The target is a bacterial ribosome hibernation promoting factor: MDIRIQAIHFDATEQLKAFIQKKLEKLTRFADDIQAAEVVLKVVKPEVSNNKEASIKLKVNGADFFVDKTGNSFEESVDLCIDVLKRKLEKHKEA

The starting binder is an antibody Fv: VH: QVQLVQSGAEVKKPGASVKVSCKASGYTFTNQQINWMRQAPGQGLEWMGWILPRSRFITYADKFQGRVTFTLDTSISTAYMELSRLRSDDTAVYYCARYVQRIGGPGFAYWGQGTLVTVSS VL: DVVMTQSPLSLPVTLGQPASISCRSSQSLQDSFGSTYLHWYLQKPGQSPQLLIYLVSKRASGVPDRFSGSGSGTDFTLKISRVEAEDVGVYYCMQDSLDPDTFGQGTKLEIK

Folding the sequences together gives this model.
């Protein structure tokens, strides 16, 4: 799939980008028609904990799925998004 | 019907490399991960990594990072696993397997027949 | 890496009797929706592994109903209600909830 990662007002490390790419490519275990993923990473409310937001948009056979989650790290927030996207892909196949 | 056919057994000396082929049929090769596992004699299964033909994205298990290479020839629906700098504890049966989607399908549902690689001096 | 620990490693069983195999993971395999990506494979003598049970308790196509799976979190069990001669082989639990994919050591089931 085509993957684009944007970090808002910071530079994502190559380690974080690789983590995200690996998690997204593993979604092919749940669907064979995923075309693209757009990932936006940002810190929300910088004075508090639990402020790492990840937003993921998947393009699947002409349909778009969108999820955002906030956690204590971008890795955690991405993992939460992945769990939601797995379920959305399951429901899409059933339709 | 889905089928994975692997290359034949090989005998290698320590320090050499081996390249195992896995020819797929009965499904769209570019859309599905090809996973590689191995099993040493009398031992359990060990996951080595996967390649997705469409994106050519590769994941290697940490243990094999730097020694294993996954490649493809999509014109003949074939995946390859090359393991370099062989040592005697690399003696094993090597399997390719196709992951079927958990949503409506079971994990590693289709396996190749296995390729015995023997590393001896 | 998630360590998958099976017990017992060797399981001699009298034909027609029940069998039970335990699998424990070093970390919870449950995702945020409660899905648990724990699977069981049987490798019969001289054959490639075959899928028996997926997602803890769901039988793969063609698997007889004498096979059942259960468990949650870190503790999982495969049961055979009445062992038949064709059930001989090595049983593996496997997880793909967490990277990397990992297998248990295997449990060799034999008829005594």

Residues are numbered sequentially along each chain, not by an antibody scheme. Binder residues are labelled heavy or light, and all others belong to the target. No binder here has been made or tested, so the structures and the binding effects are all predictions.

The site spans two helices and the loops that follow them. On the first helix, R29 is surrounded by heavy Q33, heavy N35, heavy Y99, light D96 and light D101, while heavy CDR2 covers the stretch from Q21 to T28. On the second, light CDR1 lies against D83, V84 and R87.

## Round 1: heavy Q33E and heavy N35E

Both original amides hydrogen-bond to R29, and heavy Q33 also bonds to T28. With two glutamates, predicted binding is much weaker, and the complex cannot be modelled reliably. Acids may seem natural partners for arginine, but R29 already has two, so more could overcrowd the pocket with negative charge.

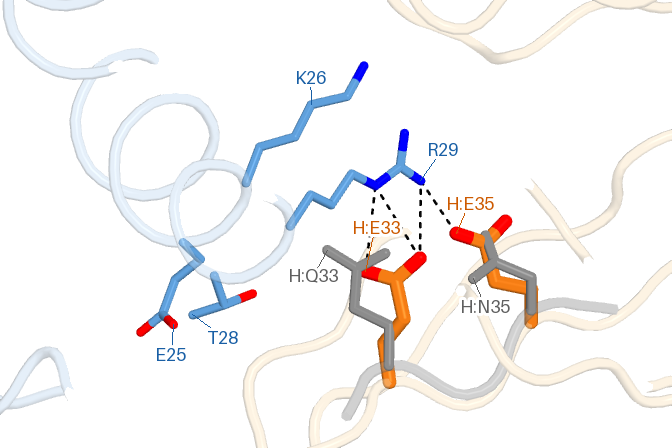
Heavy Q33E and heavy N35E near E25, K26, T28 and R29, with old side chains in gray, new ones in orange and target residues in blue. Dashes in these pictures mark polar contacts in a single prediction; the description keeps to bonds found in a majority of the models.

## Round 2: heavy F57R and heavy R102F

Heavy F57 rests against Q21, K22 and E25, and heavy R102 shares a backbone hydrogen bond with R29. The variant is predicted to bind far worse and has no dependable placement. Replacing a ring with a positive charge beside K22 may be costly, though either swap could be responsible.

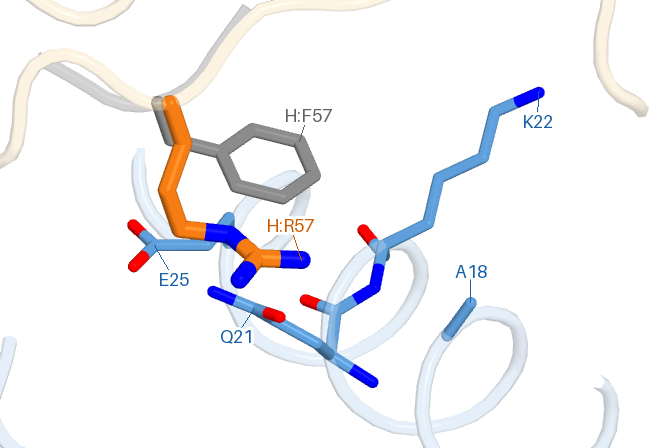
Heavy F57R, laid onto the earlier pose, with A18, Q21, K22 and E25.

## Round 3: heavy S55M and light D101E

Heavy S55 hydrogen-bonds to E25, while light D101 forms salt bridges with K26 and R29. Together the swaps are predicted to be very harmful, leaving the binding geometry uncertain. Methionine lacks serine's hydroxyl, and glutamate's extra length may misplace the charge.

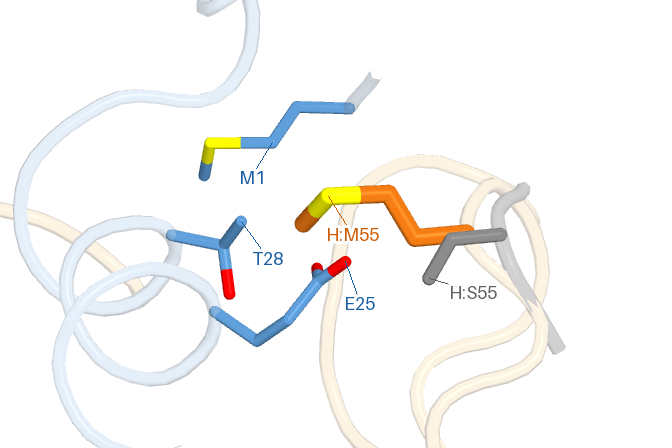
Heavy S55M, laid onto the earlier pose, with M1, E25 and T28.

## Round 4: heavy V100A

Heavy V100, in CDR3, only grazes R29. Trimming it to alanine is predicted to boost binding, and the swap is carried forward.

The alanine is just as peripheral, but heavy Q32 gains a hydrogen bond to the T28 backbone and heavy Q101 gains bonds to R29 and K93, while heavy T59 leaves K22. A smaller side chain may let its neighbors settle against the target.

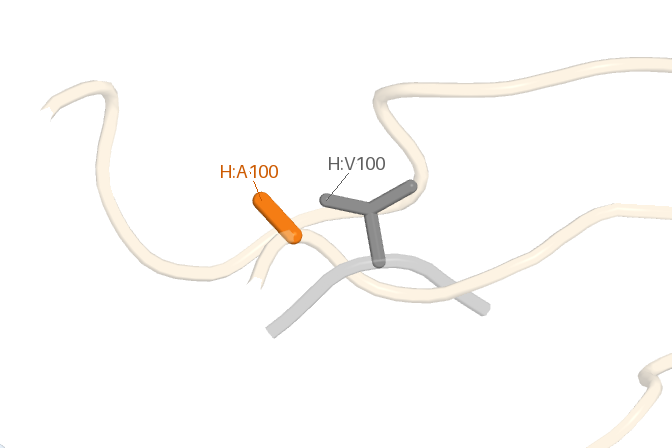
Heavy V100A, with no target residue close enough to draw.

## Round 5: heavy Y99H and light D96R

Heavy Y99 lies against R29, and light D96 forms a salt bridge with it. This pair is predicted to diminish binding sharply, and no trustworthy complex emerges. The charge reversal is the likelier cause, since it confronts R29 with another arginine.

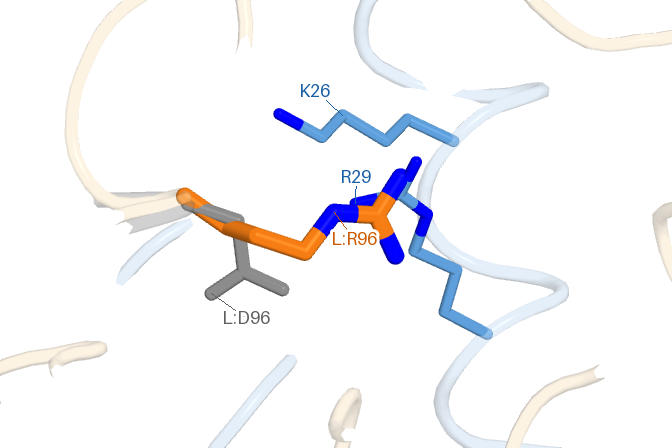
Light D96R, laid onto the earlier pose, with K26 and R29.

## Round 6: heavy Y99P and light F33V

Two aromatics are replaced: heavy Y99 beside R29, and light F33 on D83, V84 and R87. Predicted binding is much stronger, so both swaps join heavy V100A in the best design so far.

The smaller residues keep those contacts. The light V33 backbone and light S35 now hydrogen-bond to R87, although heavy Q101 loses its bonds from round 4. Less bulk may allow a closer fit, but neither swap can be credited alone.

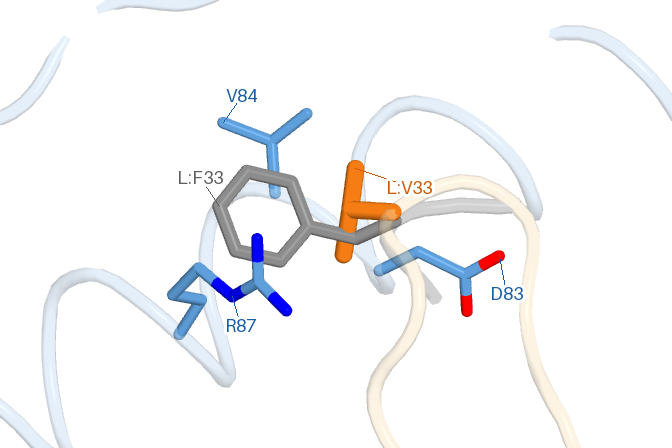
Light F33V with D83, V84 and R87.

## Round 7: heavy F57L and light S32R

Heavy F57 covers Q21, K22 and E25, and light S32 hydrogen-bonds to D83 through both backbone and side chain. The result is predicted to bind far worse.

Heavy L57 no longer reaches Q21, and light R32 trades the D83 bonds for contact with L80. Heavy W50 also loses K26. New bonds to D32 elsewhere apparently cannot make up for these losses.

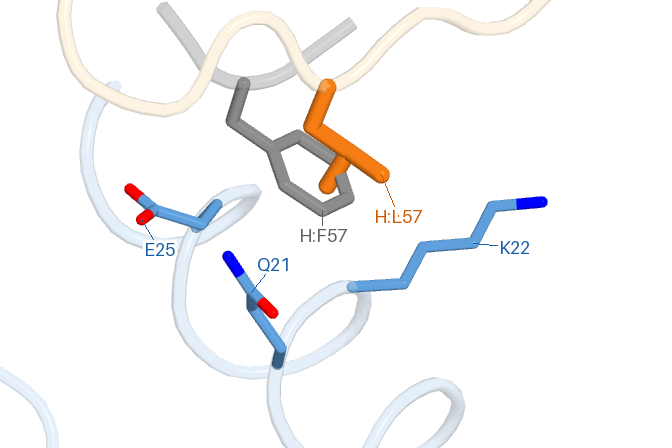
Heavy F57L with Q21, K22 and E25.

## Round 8: heavy Q33L

Heavy Q33 lies along R29 and hydrogen-bonds to it and to T28. This single swap is predicted to be very harmful, and the binder cannot be placed with confidence. Leucine is similar in size but nonpolar, which suggests that the hydrogen bonds are what matter here.

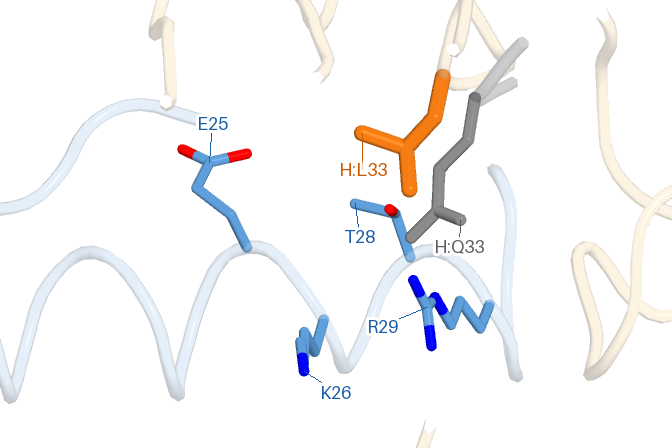
Heavy Q33L with E25, K26, T28 and R29.

## Round 9: heavy Q33E and heavy F57L

Both positions face the first helix, heavy Q33 at T28 and R29, and heavy F57 at Q21, K22 and E25. Predicted binding is far weaker, with no reliable structure to inspect. Added charge and a smaller hydrophobic surface may both contribute.

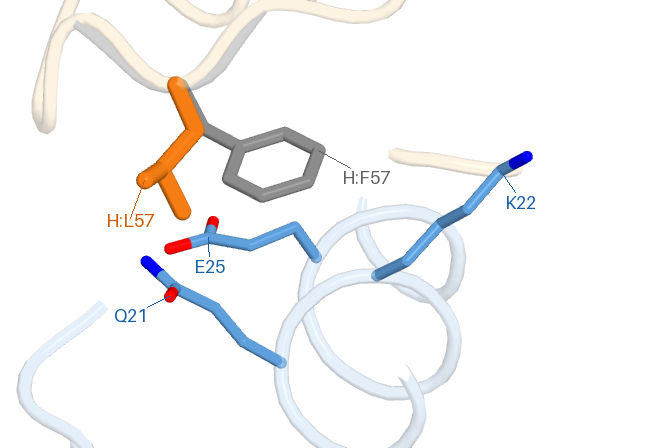
Heavy F57L, laid onto the earlier pose, with Q21, K22 and E25.

## Round 10: heavy P99W and light D31K

Heavy P99 touches R29, and light D31 sits against D83 despite their like charges. The swaps are predicted to diminish binding.

Locally the new contacts look attractive: light K31 forms a salt bridge with D83, and heavy W99 hydrogen-bonds to the R29 backbone. However, heavy P106 loses F30, heavy F108 loses R29, and light S32 loses its backbone bond to D83. The larger side chains may displace useful neighbors.

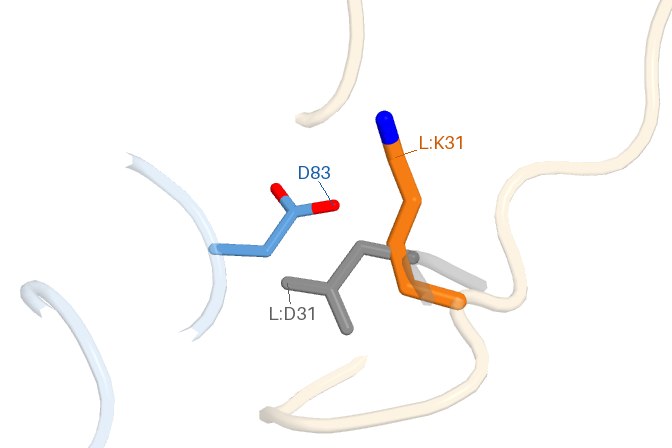
Light D31K with D83.

## Round 11: heavy P99Q and light V33W

Heavy P99 contacts R29, while light V33 touches D83, V84 and R87 and bonds to R87 through its backbone. This variant is predicted to bind worse.

The new residues touch the same partners, but that R87 bond disappears, as does the one from heavy Q32 to T28. Phenylalanine at light 33 also lacks the R87 bond, so a large ring may hold the backbone away.

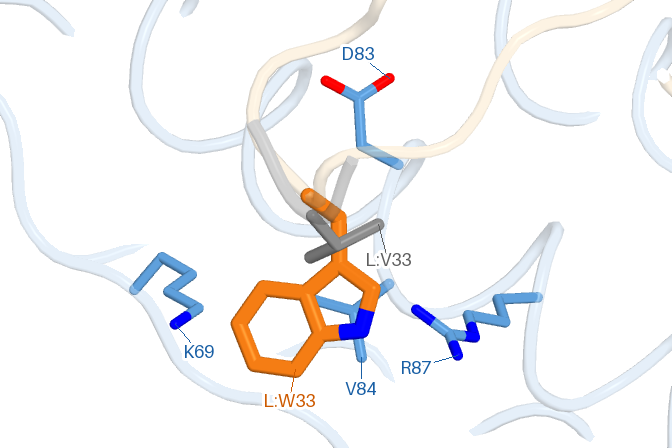
Light V33W with K69, D83, V84 and R87.

## Round 12: light V33L and light G34R

Light V33 sits on D83, V84 and R87, and light G34 only brushes R87. The pair is predicted to be harmless but brings no clear gain, so it is not kept.

Light L33 preserves valine's contacts, including the backbone bond, and light R34 hardly engages the target. Light 33 seems to accept either aliphatic side chain.

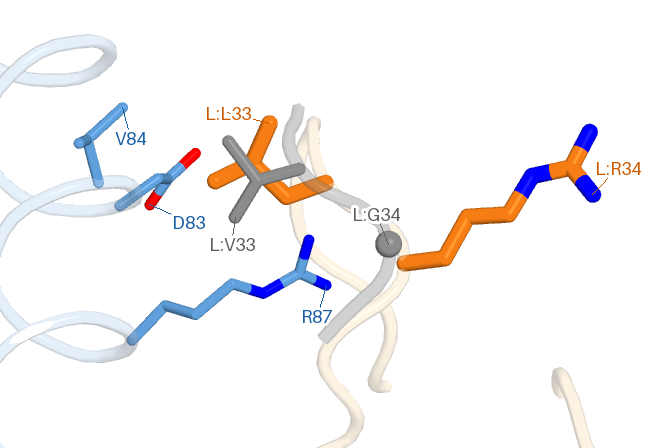
Light V33L and light G34R with D83, V84 and R87.

## Round 13: heavy G104S

Heavy G104 has no lasting contact with the target. Predicted binding is essentially unchanged, and glycine stays. The serine finds no steady partner either, which probably explains the result, although heavy R54 gains a salt bridge with D33.

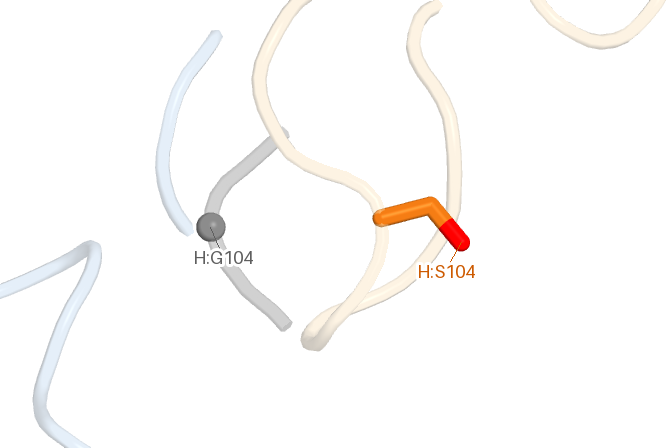
Heavy G104S, with the old binder laid onto the new pose and no target residue close enough to draw.

## Round 14: heavy L52Y and light Y37F

Heavy L52 touches T28. Light Y37 lies against F30, K86 and E90 and hydrogen-bonds to E90. The swaps are predicted to be helpful, and both enter the best design so far.

Heavy Y52 keeps T28 and adds a hydrogen bond to the I34 backbone, while heavy N31 and heavy Q32 gain bonds to D33 and D32, respectively. Light F37 gives up E90 but retains F30 and K86. A better grip on the loop after the first helix may explain the gain, though the swaps are not tried separately.

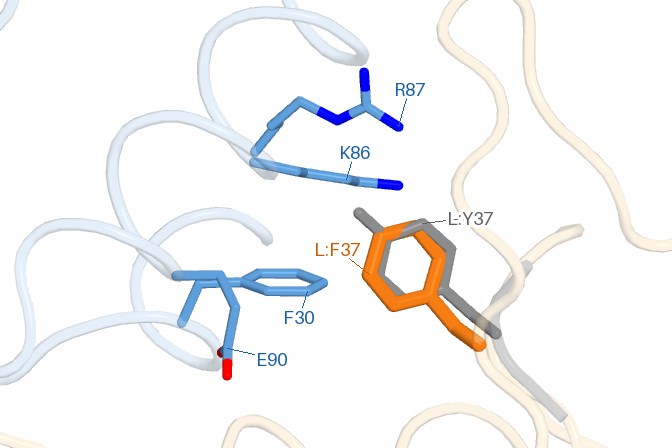
Light Y37F with F30, K86, R87 and E90.

## Round 15: heavy Q33S and heavy Y52L

Heavy Q33 bonds to T28 and R29, and heavy Y52 touches T28 and bonds to the I34 backbone. With serine and leucine, predicted binding is much weaker.

Heavy S33 makes no steady contact, probably because it is too short. Heavy L52 touches E25 and T28 but loses the I34 bond, and heavy Q101 loses its bonds to the F30 and L89 backbones.

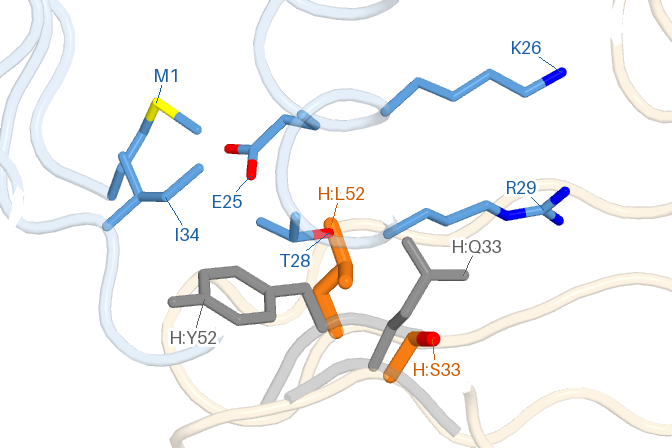
Heavy Y52L and heavy Q33S with M1, E25, K26, T28, R29 and I34.

## Round 16: heavy Q33E

Here the glutamine that bonds to T28 and R29 becomes glutamate with no accompanying swap. The variant is predicted to bind worse.

Heavy E33 still bonds to T28, and it forms both a salt bridge with R29 and a bond to its backbone. Yet heavy Q101 loses its bonds to F30 and L89, and light Y54 its bond to K93. Another acid at R29 may unsettle the surrounding fit by more than the salt bridge repays.

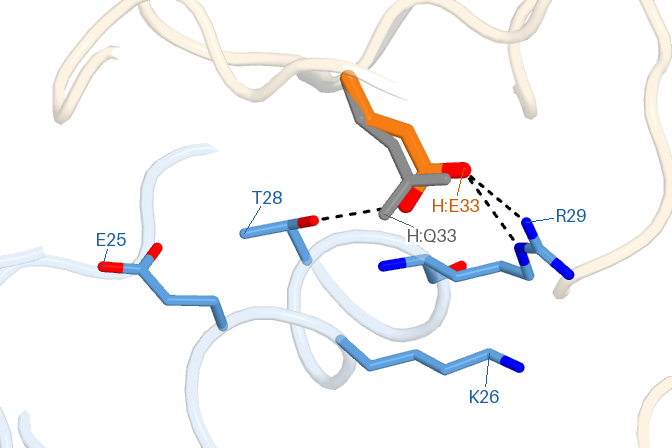
Heavy Q33E with E25, K26, T28 and R29.

## Round 17: heavy F108R and light D31G

Heavy F108 rests against R29, and light D31 against the like-charged D83. These swaps are predicted to diminish binding greatly, and no convincing complex results. Arginine beside R29 is probably repulsive, and glycine may loosen light CDR1.

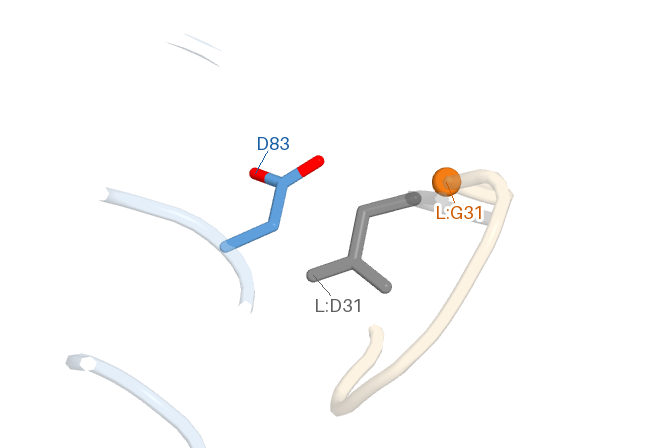
Light D31G, laid onto the earlier pose, with D83.

## The resulting design

The best design overall is that of round 14, which carries heavy L52Y, heavy Y99P, heavy V100A, light F33V and light Y37F. It is predicted to bind far better than the start.

Its sequence is: VH: QVQLVQSGAEVKKPGASVKVSCKASGYTFTNQQINWMRQAPGQGLEWMGWIYPRSRFITYADKFQGRVTFTLDTSISTAYMELSRLRSDDTAVYYCARPAQRIGGPGFAYWGQGTLVTVSS VL: DVVMTQSPLSLPVTLGQPASISCRSSQSLQDSVGSTFLHWYLQKPGQSPQLLIYLVSKRASGVPDRFSGSGSGTDFTLKISRVEAEDVGVYYCMQDSLDPDTFGQGTKLEIK

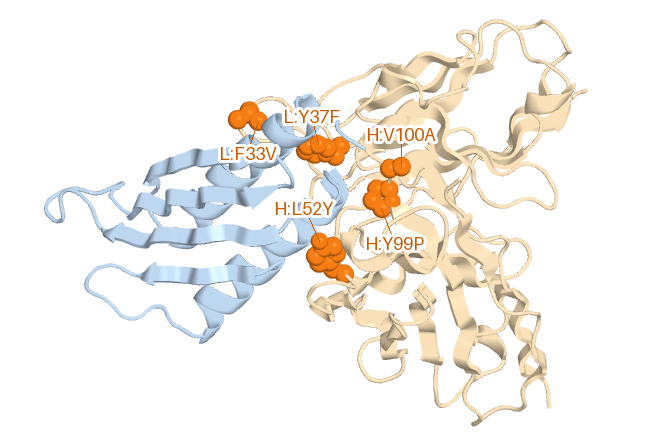
The whole final complex, with the target in pale blue, the binder in pale orange and side chains that differ from the start as orange spheres.

## What this target wants

The predictions favor a mixed pocket around R29: neutral amides at heavy 33 and heavy 35, aspartates at light 96 and light 101, and nonpolar contact from heavy P99 and heavy F108. The clearest evidence is for glutamine at heavy 33, where leucine and glutamate each weaken predicted binding on their own.

Around that pocket, the favored designs have alanine at heavy 100, an aromatic ring at heavy 57, and a tyrosine at heavy 52 that reaches the I34 backbone. Serines at heavy 55 and light 32 bond to E25 and D83, and a compact aliphatic residue at light 33 suits the second helix. Apart from the alanine, these preferences come from paired swaps and are less certain.

The predictions argue against positive charge or additional acids beside R29, and against large rings at heavy 99 and light 33. They also disfavor adding a salt bridge at the expense of the hydrogen bonds and close contacts already in place.